The target was a plasmid stabilization protein from Bacteroidota.

Target sequence: MNFETSRQFDKMIFKIKDQSVKIRLKKIILRIAEAKNLNEIPNLTPIVGHPNYYRIKFGDYRVGISLEEDTIWFLYFGKRDESTYKKFP

Starting nanobody, numbered sequentially along the chain: EVQLVESGGGLVQAGGSLRLSCAASGSISNFEAMGWYRQAPGKQRVVVASITSGGTTSYSNSVKGRFTISRDNAKNTVYLQMNSLKPEDTAVYYCWLRLVFKPSYWGQGTQVTVSS

Predicted complex (target, then binder):
């Protein structure tokens, strides 16, 4: 699938210093880019009340995405307890 | 650190073909994807086609079956073969490169104009 990253997502991921988190996030991004549809993505759940918005979970981290016309937008990255996560979407 | 140089744009009649090239200079060994975006007058920049470091290709619905993306690893070059061109394909075409944990790199763009 084609993908885009928002400026907010890029700012969030450029701060990552933990190498294991970087490796895992890289794999998630690549898996989405190589997938035919969202059903192939593990740990993906829809966001209640927000059509076409999804979360991907790994450990304490969450990736927020949306699907727009066959393109996945990466919108959010962070820990589930952060205040910025409460604002997503 | 990375520079993208596009070529192959121009004016073509509807039904014609063009091949765009994009050469990357610098280190791209950690790239996730390369591809092509286009921006028509008065519209937002949108994806046309992409190819992952693993070789998986993806296309927008508007170009499927007409456009083919490919990559030459030895030359660090990505190509877009555009067949059966339509006036609605008229746009500035941008090469882009996604590296992990860095901003995307963009070429300067090449104009493609399809006359009816």
């Amino acid at each position: 699938m084609n993908f885009e990253t928002s400026r907010q997502f890029d700012k969030m991921i450029f701060k990552i210093k933990d190498q294991s988190v970087k490796i895992r996030l890289k794999k998630i991004i690549l898996r989405i880019a190589e997938a035919k549809n969202l059903n192939e993505i593990p740990n993906l759940t829809p966001i209640v009340g927000h059509p076409n918005y999804y979360r991907i979970k790994f450990g304490d981290y969450r990736v927020g995405i949306s699907l727009e016309e066959d393109t996945i937008w990466f919108l959010y990255f962070g820990k589930r307890d952060e205040s910025t996560y409460k604002k997503f979407p | 650190e990375v520079q993208l140089v596009e070529s192959g744009g121009g004016l073509v009649q509807a039904g014609g073909s063009l091949r765009l090239s994009c050469a990357a200079s610098g280190s791209i060994s950690n790239f996730e994807a390369m591809g092509w975006y286009r921006q028509a007058p008065g519209k937002q920049r949108v994806v046309v086609a992409s190819i992952t470091s693993g070789g998986t290709t993806s296309y927008s619905n508007s170009v499927k079956g007409r456009f083919t993306i490919s990559r030459d690893n030895a030359k660090n070059t990505v190509y877009l073969q555009m067949n059966s061109l339509k006036p609605e394909d008229t746009a500035v075409y941008y090469c882009w490169l996604r590296l992990v944990f860095k901003p995307s790199y963009w070429g300067q763009g090449t104009q493609v104009t399809v006359s009816s």

All structures and binding outcomes described here were predicted computationally, and none was measured.

The first candidate carried tyrosine in place of Glu32 (CDR1), leucine in place of Gly54 (CDR2) and phenylalanine in place of Pro103 (CDR3). Glu32 had packed against target Ile29 and Pro103 against target Phe14, while Gly54 had grazed target Glu34. In silico, affinity fell sharply relative to the starting design, which remained the current lead. No reliable complex emerged. Added bulk may have crowded the interface, but no single change could be blamed.

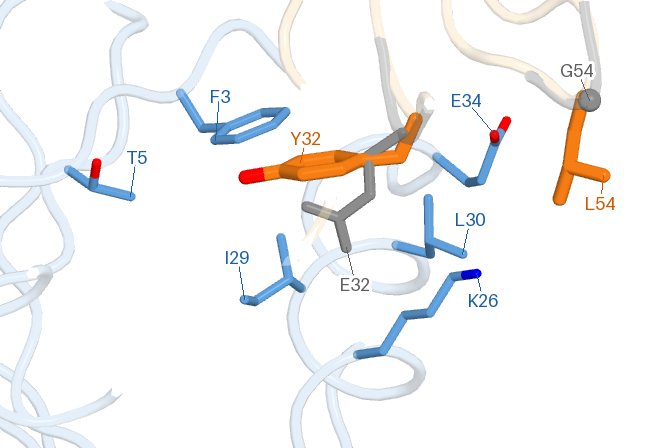
Tyrosine in place of Glu32 and leucine in place of Gly54 near target Ile29, Leu30 and Glu34, with old side chains gray, new ones orange and target residues blue. In every panel, a dashed line is a polar contact in that particular model; the description keeps to bonds found in a majority of the models.

The next candidate had glutamine in place of Ser58, a CDR2 residue that lay against target Met1 and hydrogen-bonded to its backbone. Set against the current lead, it was a much weaker predicted binder and was dropped. Its position on the target was uncertain; the longer side chain perhaps could not reproduce serine's short-range bond.

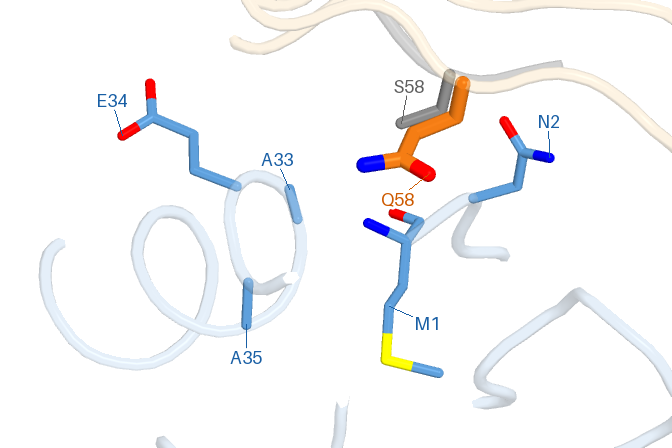
Glutamine in place of Ser58, near target Met1 and Asn2.

Histidine in place of Phe101 altered a CDR3 ring that packed against target Ile13, Lys22 and Leu25. This candidate was expected to lose much of its affinity and was not kept. No dependable binding mode was found, possibly because the starting interface relied on this hydrophobic contact.

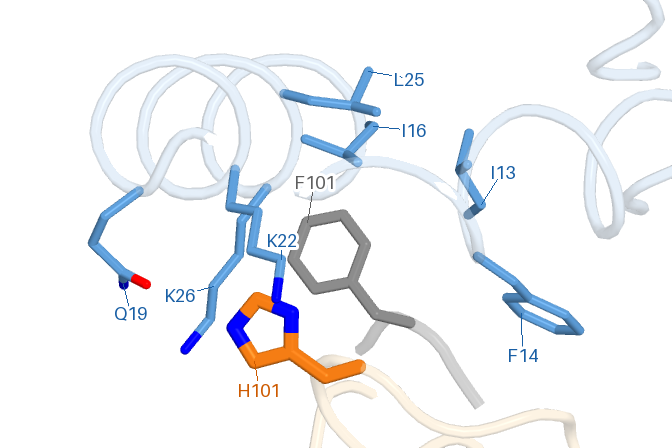
Histidine in place of Phe101, overlaid on the earlier pose near target Ile13, Lys22 and Leu25.

Another candidate combined phenylalanine in place of Ser29 (CDR1), aspartate in place of Thr52 (CDR2) and asparagine in place of Ser104 (CDR3). Neither serine had a steady contact, but Thr52 touched target Leu30, Ala33 and Glu34, hydrogen-bonding to the last. Computed affinity declined steeply, and the current lead stood. The complex was unresolved. Repulsion between aspartate and target Glu34 was a plausible cause, though not an isolated one.

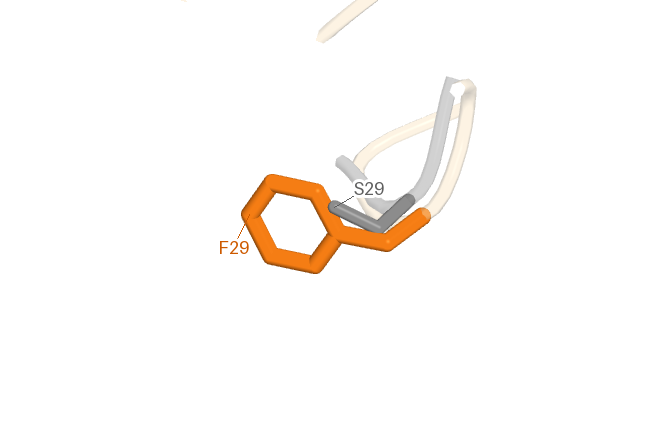
Phenylalanine in place of Ser29, overlaid on the earlier pose, with no target residue close enough to draw.

Proline in place of Ser53 (CDR2), threonine in place of Ser58 and leucine in place of Pro103 were then tested together. The original residues brushed target Leu30, bonded to target Met1 and packed on target Phe14, respectively. Compared with the current lead, this candidate was predicted to bind far more weakly and was discarded. With no credible pose, the contacts offered no explanation.

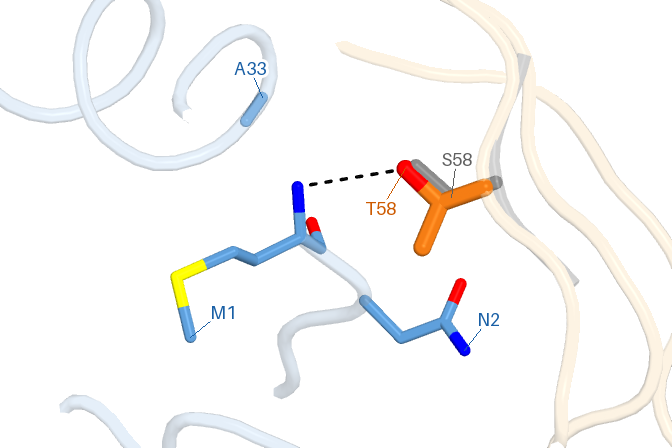
Threonine in place of Ser58, near target Met1, Asn2 and Ala33.

Phenylalanine in place of Pro103, the neighbor of target Phe14, was next examined alone. The candidate was expected to keep about the same affinity and did not displace the current lead. The ring scarcely reached Phe14. Binder Glu32 traded target Ile29 for a salt bridge with target Lys26, binder Val100 shifted from Lys26 to Ile29, and binder Ala33 met target Phe3. This tolerance suggested that the first candidate's decline involved its other changes.

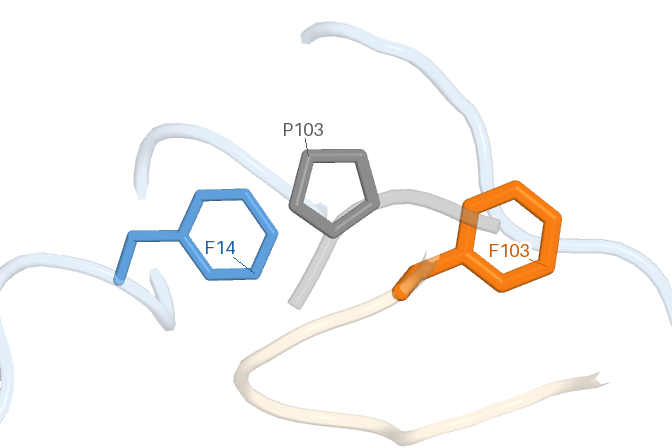
Phenylalanine in place of Pro103, beside target Phe14.

The following candidate had lysine in place of Ser58, serine in place of Arg98 and aspartate in place of Phe101. Ser58 had contacted target Met1, and Phe101 target Ile13, Lys22 and Leu25. Arg98, in CDR3, had packed on target Phe3 and Thr5, hydrogen-bonded to Thr5 and formed a salt bridge with target Asp10. In silico, affinity fell far below that of the current lead, which was retained. No clear pose remained, perhaps because three anchoring points were altered at once.

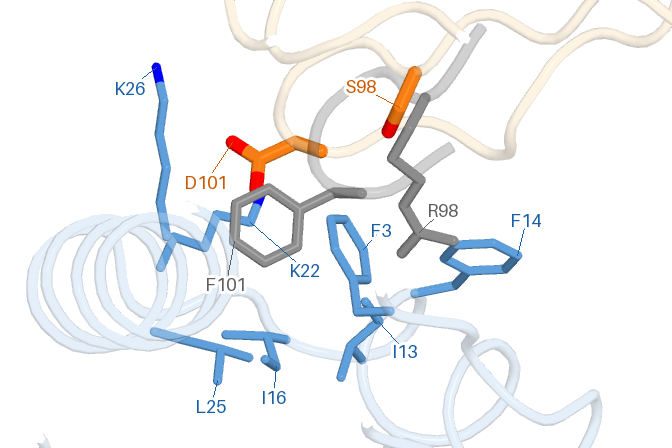
Aspartate in place of Phe101 and serine in place of Arg98, overlaid on the earlier pose near target Phe3, Ile13, Lys22 and Leu25.

One candidate confined its changes to CDR2: leucine in place of Ser50, threonine in place of Ser58 and tryptophan in place of Tyr59. The serines had hydrogen-bonded to target Asn2 and Met1, respectively, and Tyr59 had grazed Asn2. Set against the current lead, it was a far weaker modelled binder and was rejected. It could not be placed reliably, possibly reflecting disturbed bonding to the target's N-terminus.

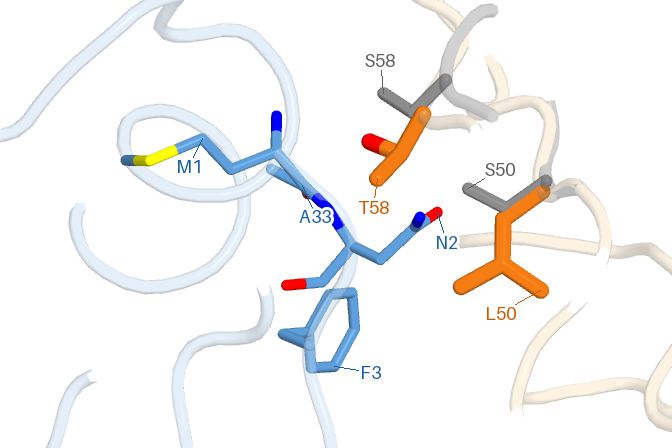
Threonine in place of Ser58 and leucine in place of Ser50, overlaid on the earlier pose near target Met1, Asn2 and Phe3.

Leucine in place of Glu32 changed the residue lying against target Ile29. This candidate was predicted to gain substantial affinity and became the current lead. Leucine packed on target Phe3, Ile29 and Leu30, a hydrophobic patch that probably suited it better than a carboxylate. Binder Ala33 also reached target Phe3 and binder Ser58 reached target Asn2, while binder Thr52 left target Ala33.

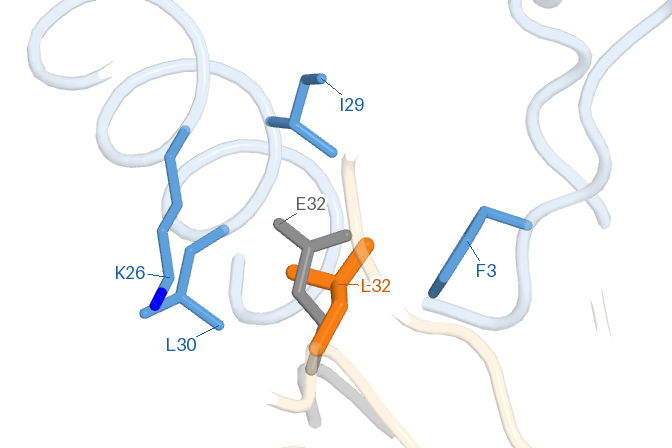
Leucine in place of Glu32, among target Phe3, Ile29 and Leu30.

Glutamine in place of Ser58, which now touched target Met1 and Asn2, was tried on this background. Computed affinity declined relative to the current lead, and the change was dropped. Glutamine only skimmed target Met1, Asn2 and Ala33, losing the backbone bond without an evident replacement. The complex held this time, perhaps steadied by binder Leu32.

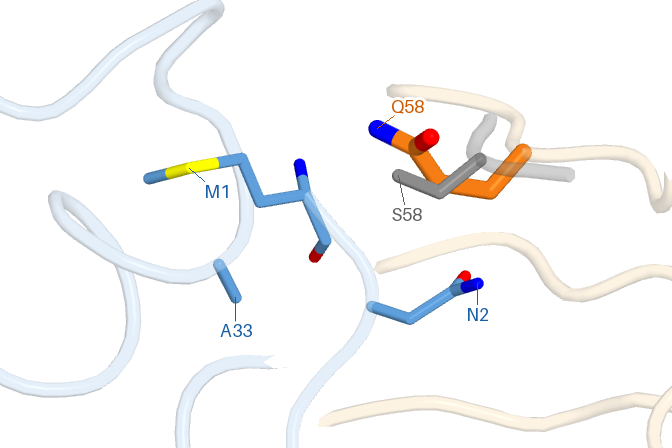
Glutamine in place of Ser58, beside target Met1, Asn2 and Ala33.

Aspartate in place of Phe101 removed a ring then resting on target Ile13, Lys22 and Lys26. Set against the current lead, this candidate was a stronger predicted binder and replaced it. Aspartate formed a salt bridge with Lys22, while binder Leu32 gained target Lys26 and binder Val100 gained target Leu25. Charge pairing apparently compensated for the ring, at least with Leu32 present.

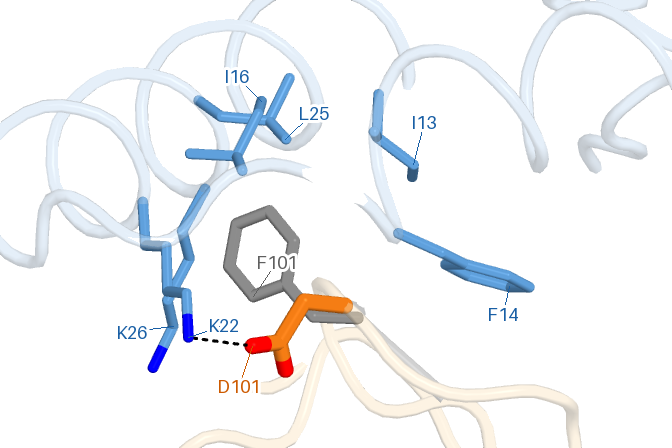
Aspartate in place of Phe101, near target Ile13, Lys22 and Lys26.

The next candidate had leucine in place of Phe31 (CDR1), tyrosine in place of Ser58 and phenylalanine in place of Asp101. Phe31 had grazed target Lys26, Ser58 had contacted target Met1 and Asn2, and Asp101 had paired with target Lys22. It was expected to gain affinity and became the current lead. Tyr58 packed on target Met1, Asn2 and Asp70 and hydrogen-bonded to Asp70. Phe101 regained target Ile13 and Lys26 alongside Lys22, and Leu31 made no steady contact. Binder Asn30 replaced Leu32 against target Lys26, and framework Tyr37 and Val47 stopped packing on target Glu4 and Asn2, respectively. Tyrosine's reach plausibly helped, but the changes were not separated.

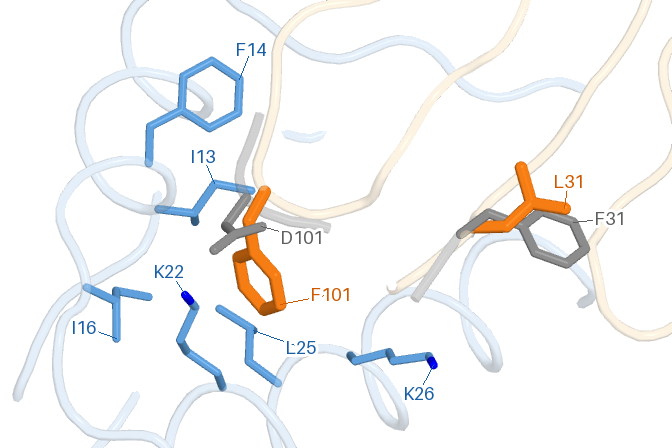
Phenylalanine in place of Asp101 and leucine in place of Phe31, with target Ile13, Lys22 and Lys26.

Arginine in place of Tyr58 altered the contact spanning target Met1, Asn2 and Asp70. In silico, affinity declined relative to the current lead, so tyrosine stayed. Arginine still packed on Met1 and Asn2 and bonded to the backbones of target Met1 and Ala33, but missed Asp70 despite its complementary charge. Binder Thr56 gained a bond to target Glu34, whereas binder Leu32, Ala33 and Tyr37 lost contacts with target Leu30, Phe3 and Glu4, respectively. These losses probably outweighed the new bonds.

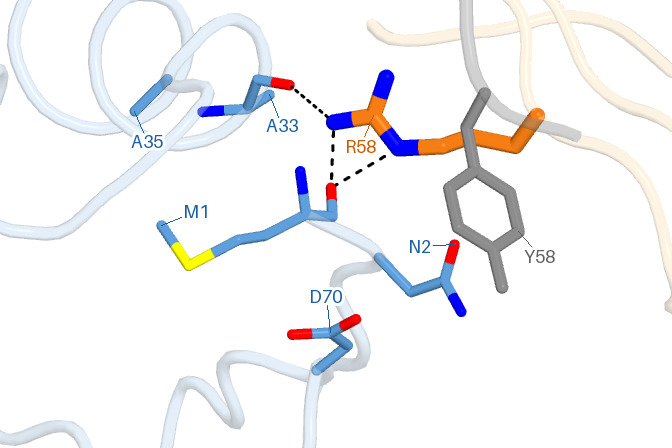
Arginine in place of Tyr58, near target Met1, Asn2, Ala33 and Asp70.

Alanine in place of Thr56 shortened a CDR2 side chain resting on target Glu34. Set against the current lead, the candidate was a roughly equivalent predicted binder and was not adopted. Alanine preserved the packing, suggesting that the hydroxyl contributed little.

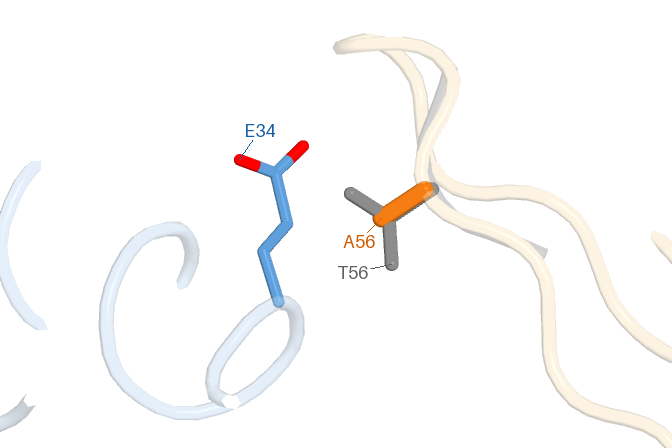
Alanine in place of Thr56, beside target Glu34.

Glutamate in place of Leu32, lysine in place of Tyr58 and glycine in place of Phe101 were then combined. Leu32 had covered target Phe3, Ile29 and Leu30, Tyr58 target Met1, Asn2 and Asp70, and Phe101 target Ile13, Lys22 and Lys26. The candidate was predicted to lose affinity heavily and was discarded. No trustworthy complex formed, consistent with the removal of packing at three sites.

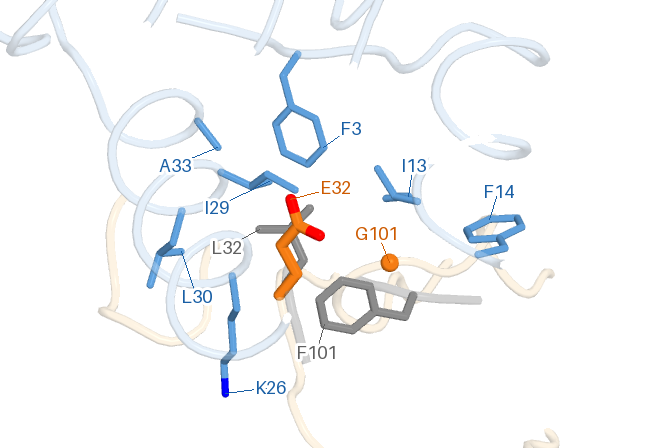
Glycine in place of Phe101 and glutamate in place of Leu32, overlaid on the earlier pose near target Phe3, Ile13, Ile29 and Leu30.

Glutamate in place of Gly55 added a charge to CDR2 where it just brushed target Glu34. Computed affinity was on par with that of the current lead, which was kept. Contact remained marginal, probably leaving the two acids too far apart to repel appreciably.

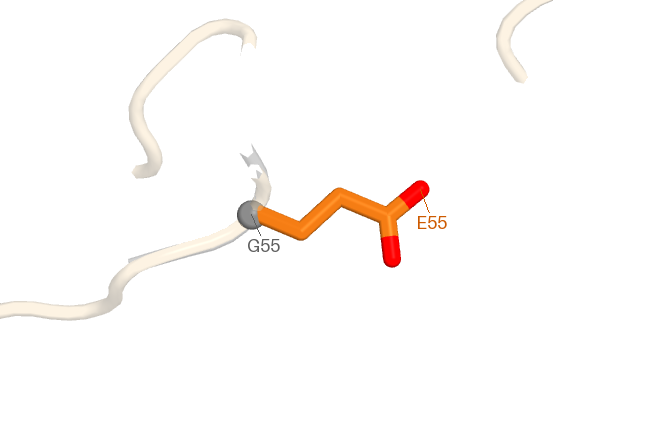
Glutamate in place of Gly55, with no target residue close enough to draw.

Phenylalanine in place of Ser50 enlarged a residue that by then only grazed target Asn2. Compared with the current lead, the candidate was a similar modelled binder and was not carried forward. The ring packed on target Asn2 and Phe3, but binder Tyr37 lost its hydrogen bond to target Glu4, and the effects may have cancelled.

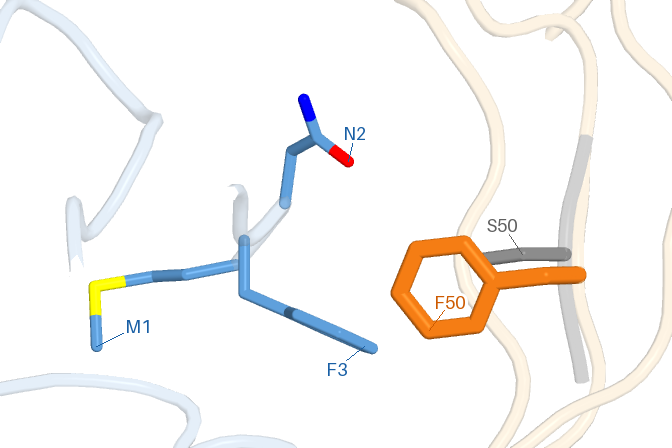
Phenylalanine in place of Ser50, near target Met1, Asn2 and Phe3.

A further candidate had threonine in place of Tyr58, serine in place of Arg98 and isoleucine in place of Phe101. Tyr58 had engaged target Met1, Asn2 and Asp70, Arg98 target Thr5, Asp10 and Phe14, and Phe101 target Ile13, Lys22 and Lys26. It was expected to lose much of its affinity, and the current lead stood. Its pose was undetermined. Serine could not maintain the Asp10 salt bridge, but that loss was never tested alone.

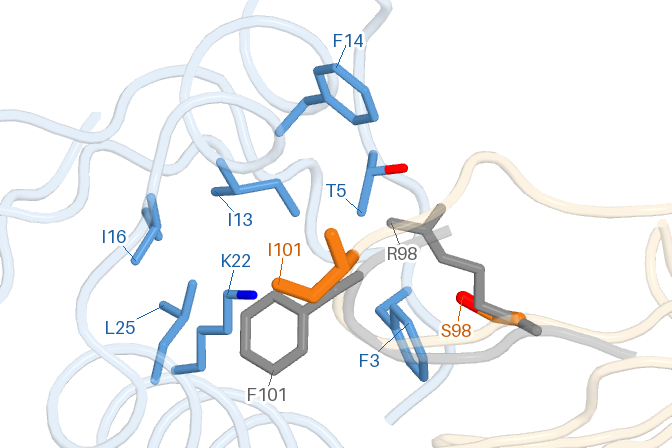
Isoleucine in place of Phe101 and serine in place of Arg98, near target Thr5, Ile13, Phe14 and Lys22.

The best design carried leucine in place of Phe31, leucine in place of Glu32 and tyrosine in place of Ser58. It was predicted to bind far more strongly than the starting nanobody, through a confidently modelled interface.

Final sequence: EVQLVESGGGLVQAGGSLRLSCAASGSISNLLAMGWYRQAPGKQRVVVASITSGGTTYYSNSVKGRFTISRDNAKNTVYLQMNSLKPEDTAVYYCWLRLVFKPSYWGQGTQVTVSS

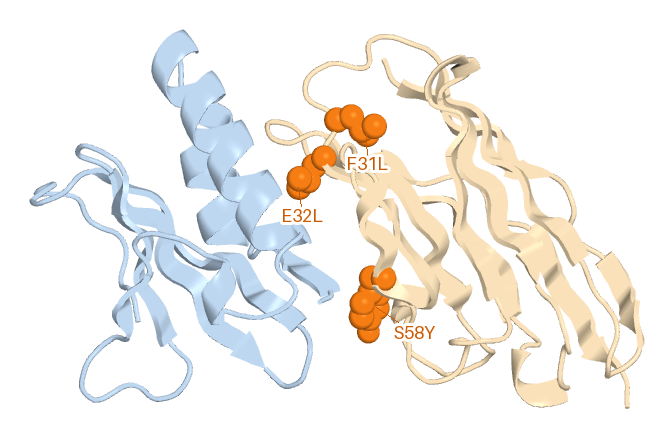
The final complex, with the target pale blue, the binder pale orange and side chains differing from the start as orange spheres.

The predictions most clearly favored an aliphatic side chain at binder position 32, with leucine rather than glutamate against target Phe3, Ile29 and Leu30. At binder position 58 they favored tyrosine, spanning the target's N-terminus and Asp70; arginine fared worse than tyrosine, and glutamine worse than serine. Binder position 101 accepted either phenylalanine packing on target Ile13 and the lysine side chains or, with Leu32 present, aspartate pairing with target Lys22. Histidine there was disfavored in the starting design.

The favored model also retained binder Arg98 against target Thr5 and Asp10, with hydrogen bonds from binder Tyr37 to target Glu4 and from binder Thr52 to target Glu34. Candidates that shortened Arg98 or put an acid at position 52 fared poorly, though always alongside other changes. The single changes at binder positions 50, 55, 56 and 103 made little predicted difference, whereas giving up several anchoring contacts together was consistently disfavored.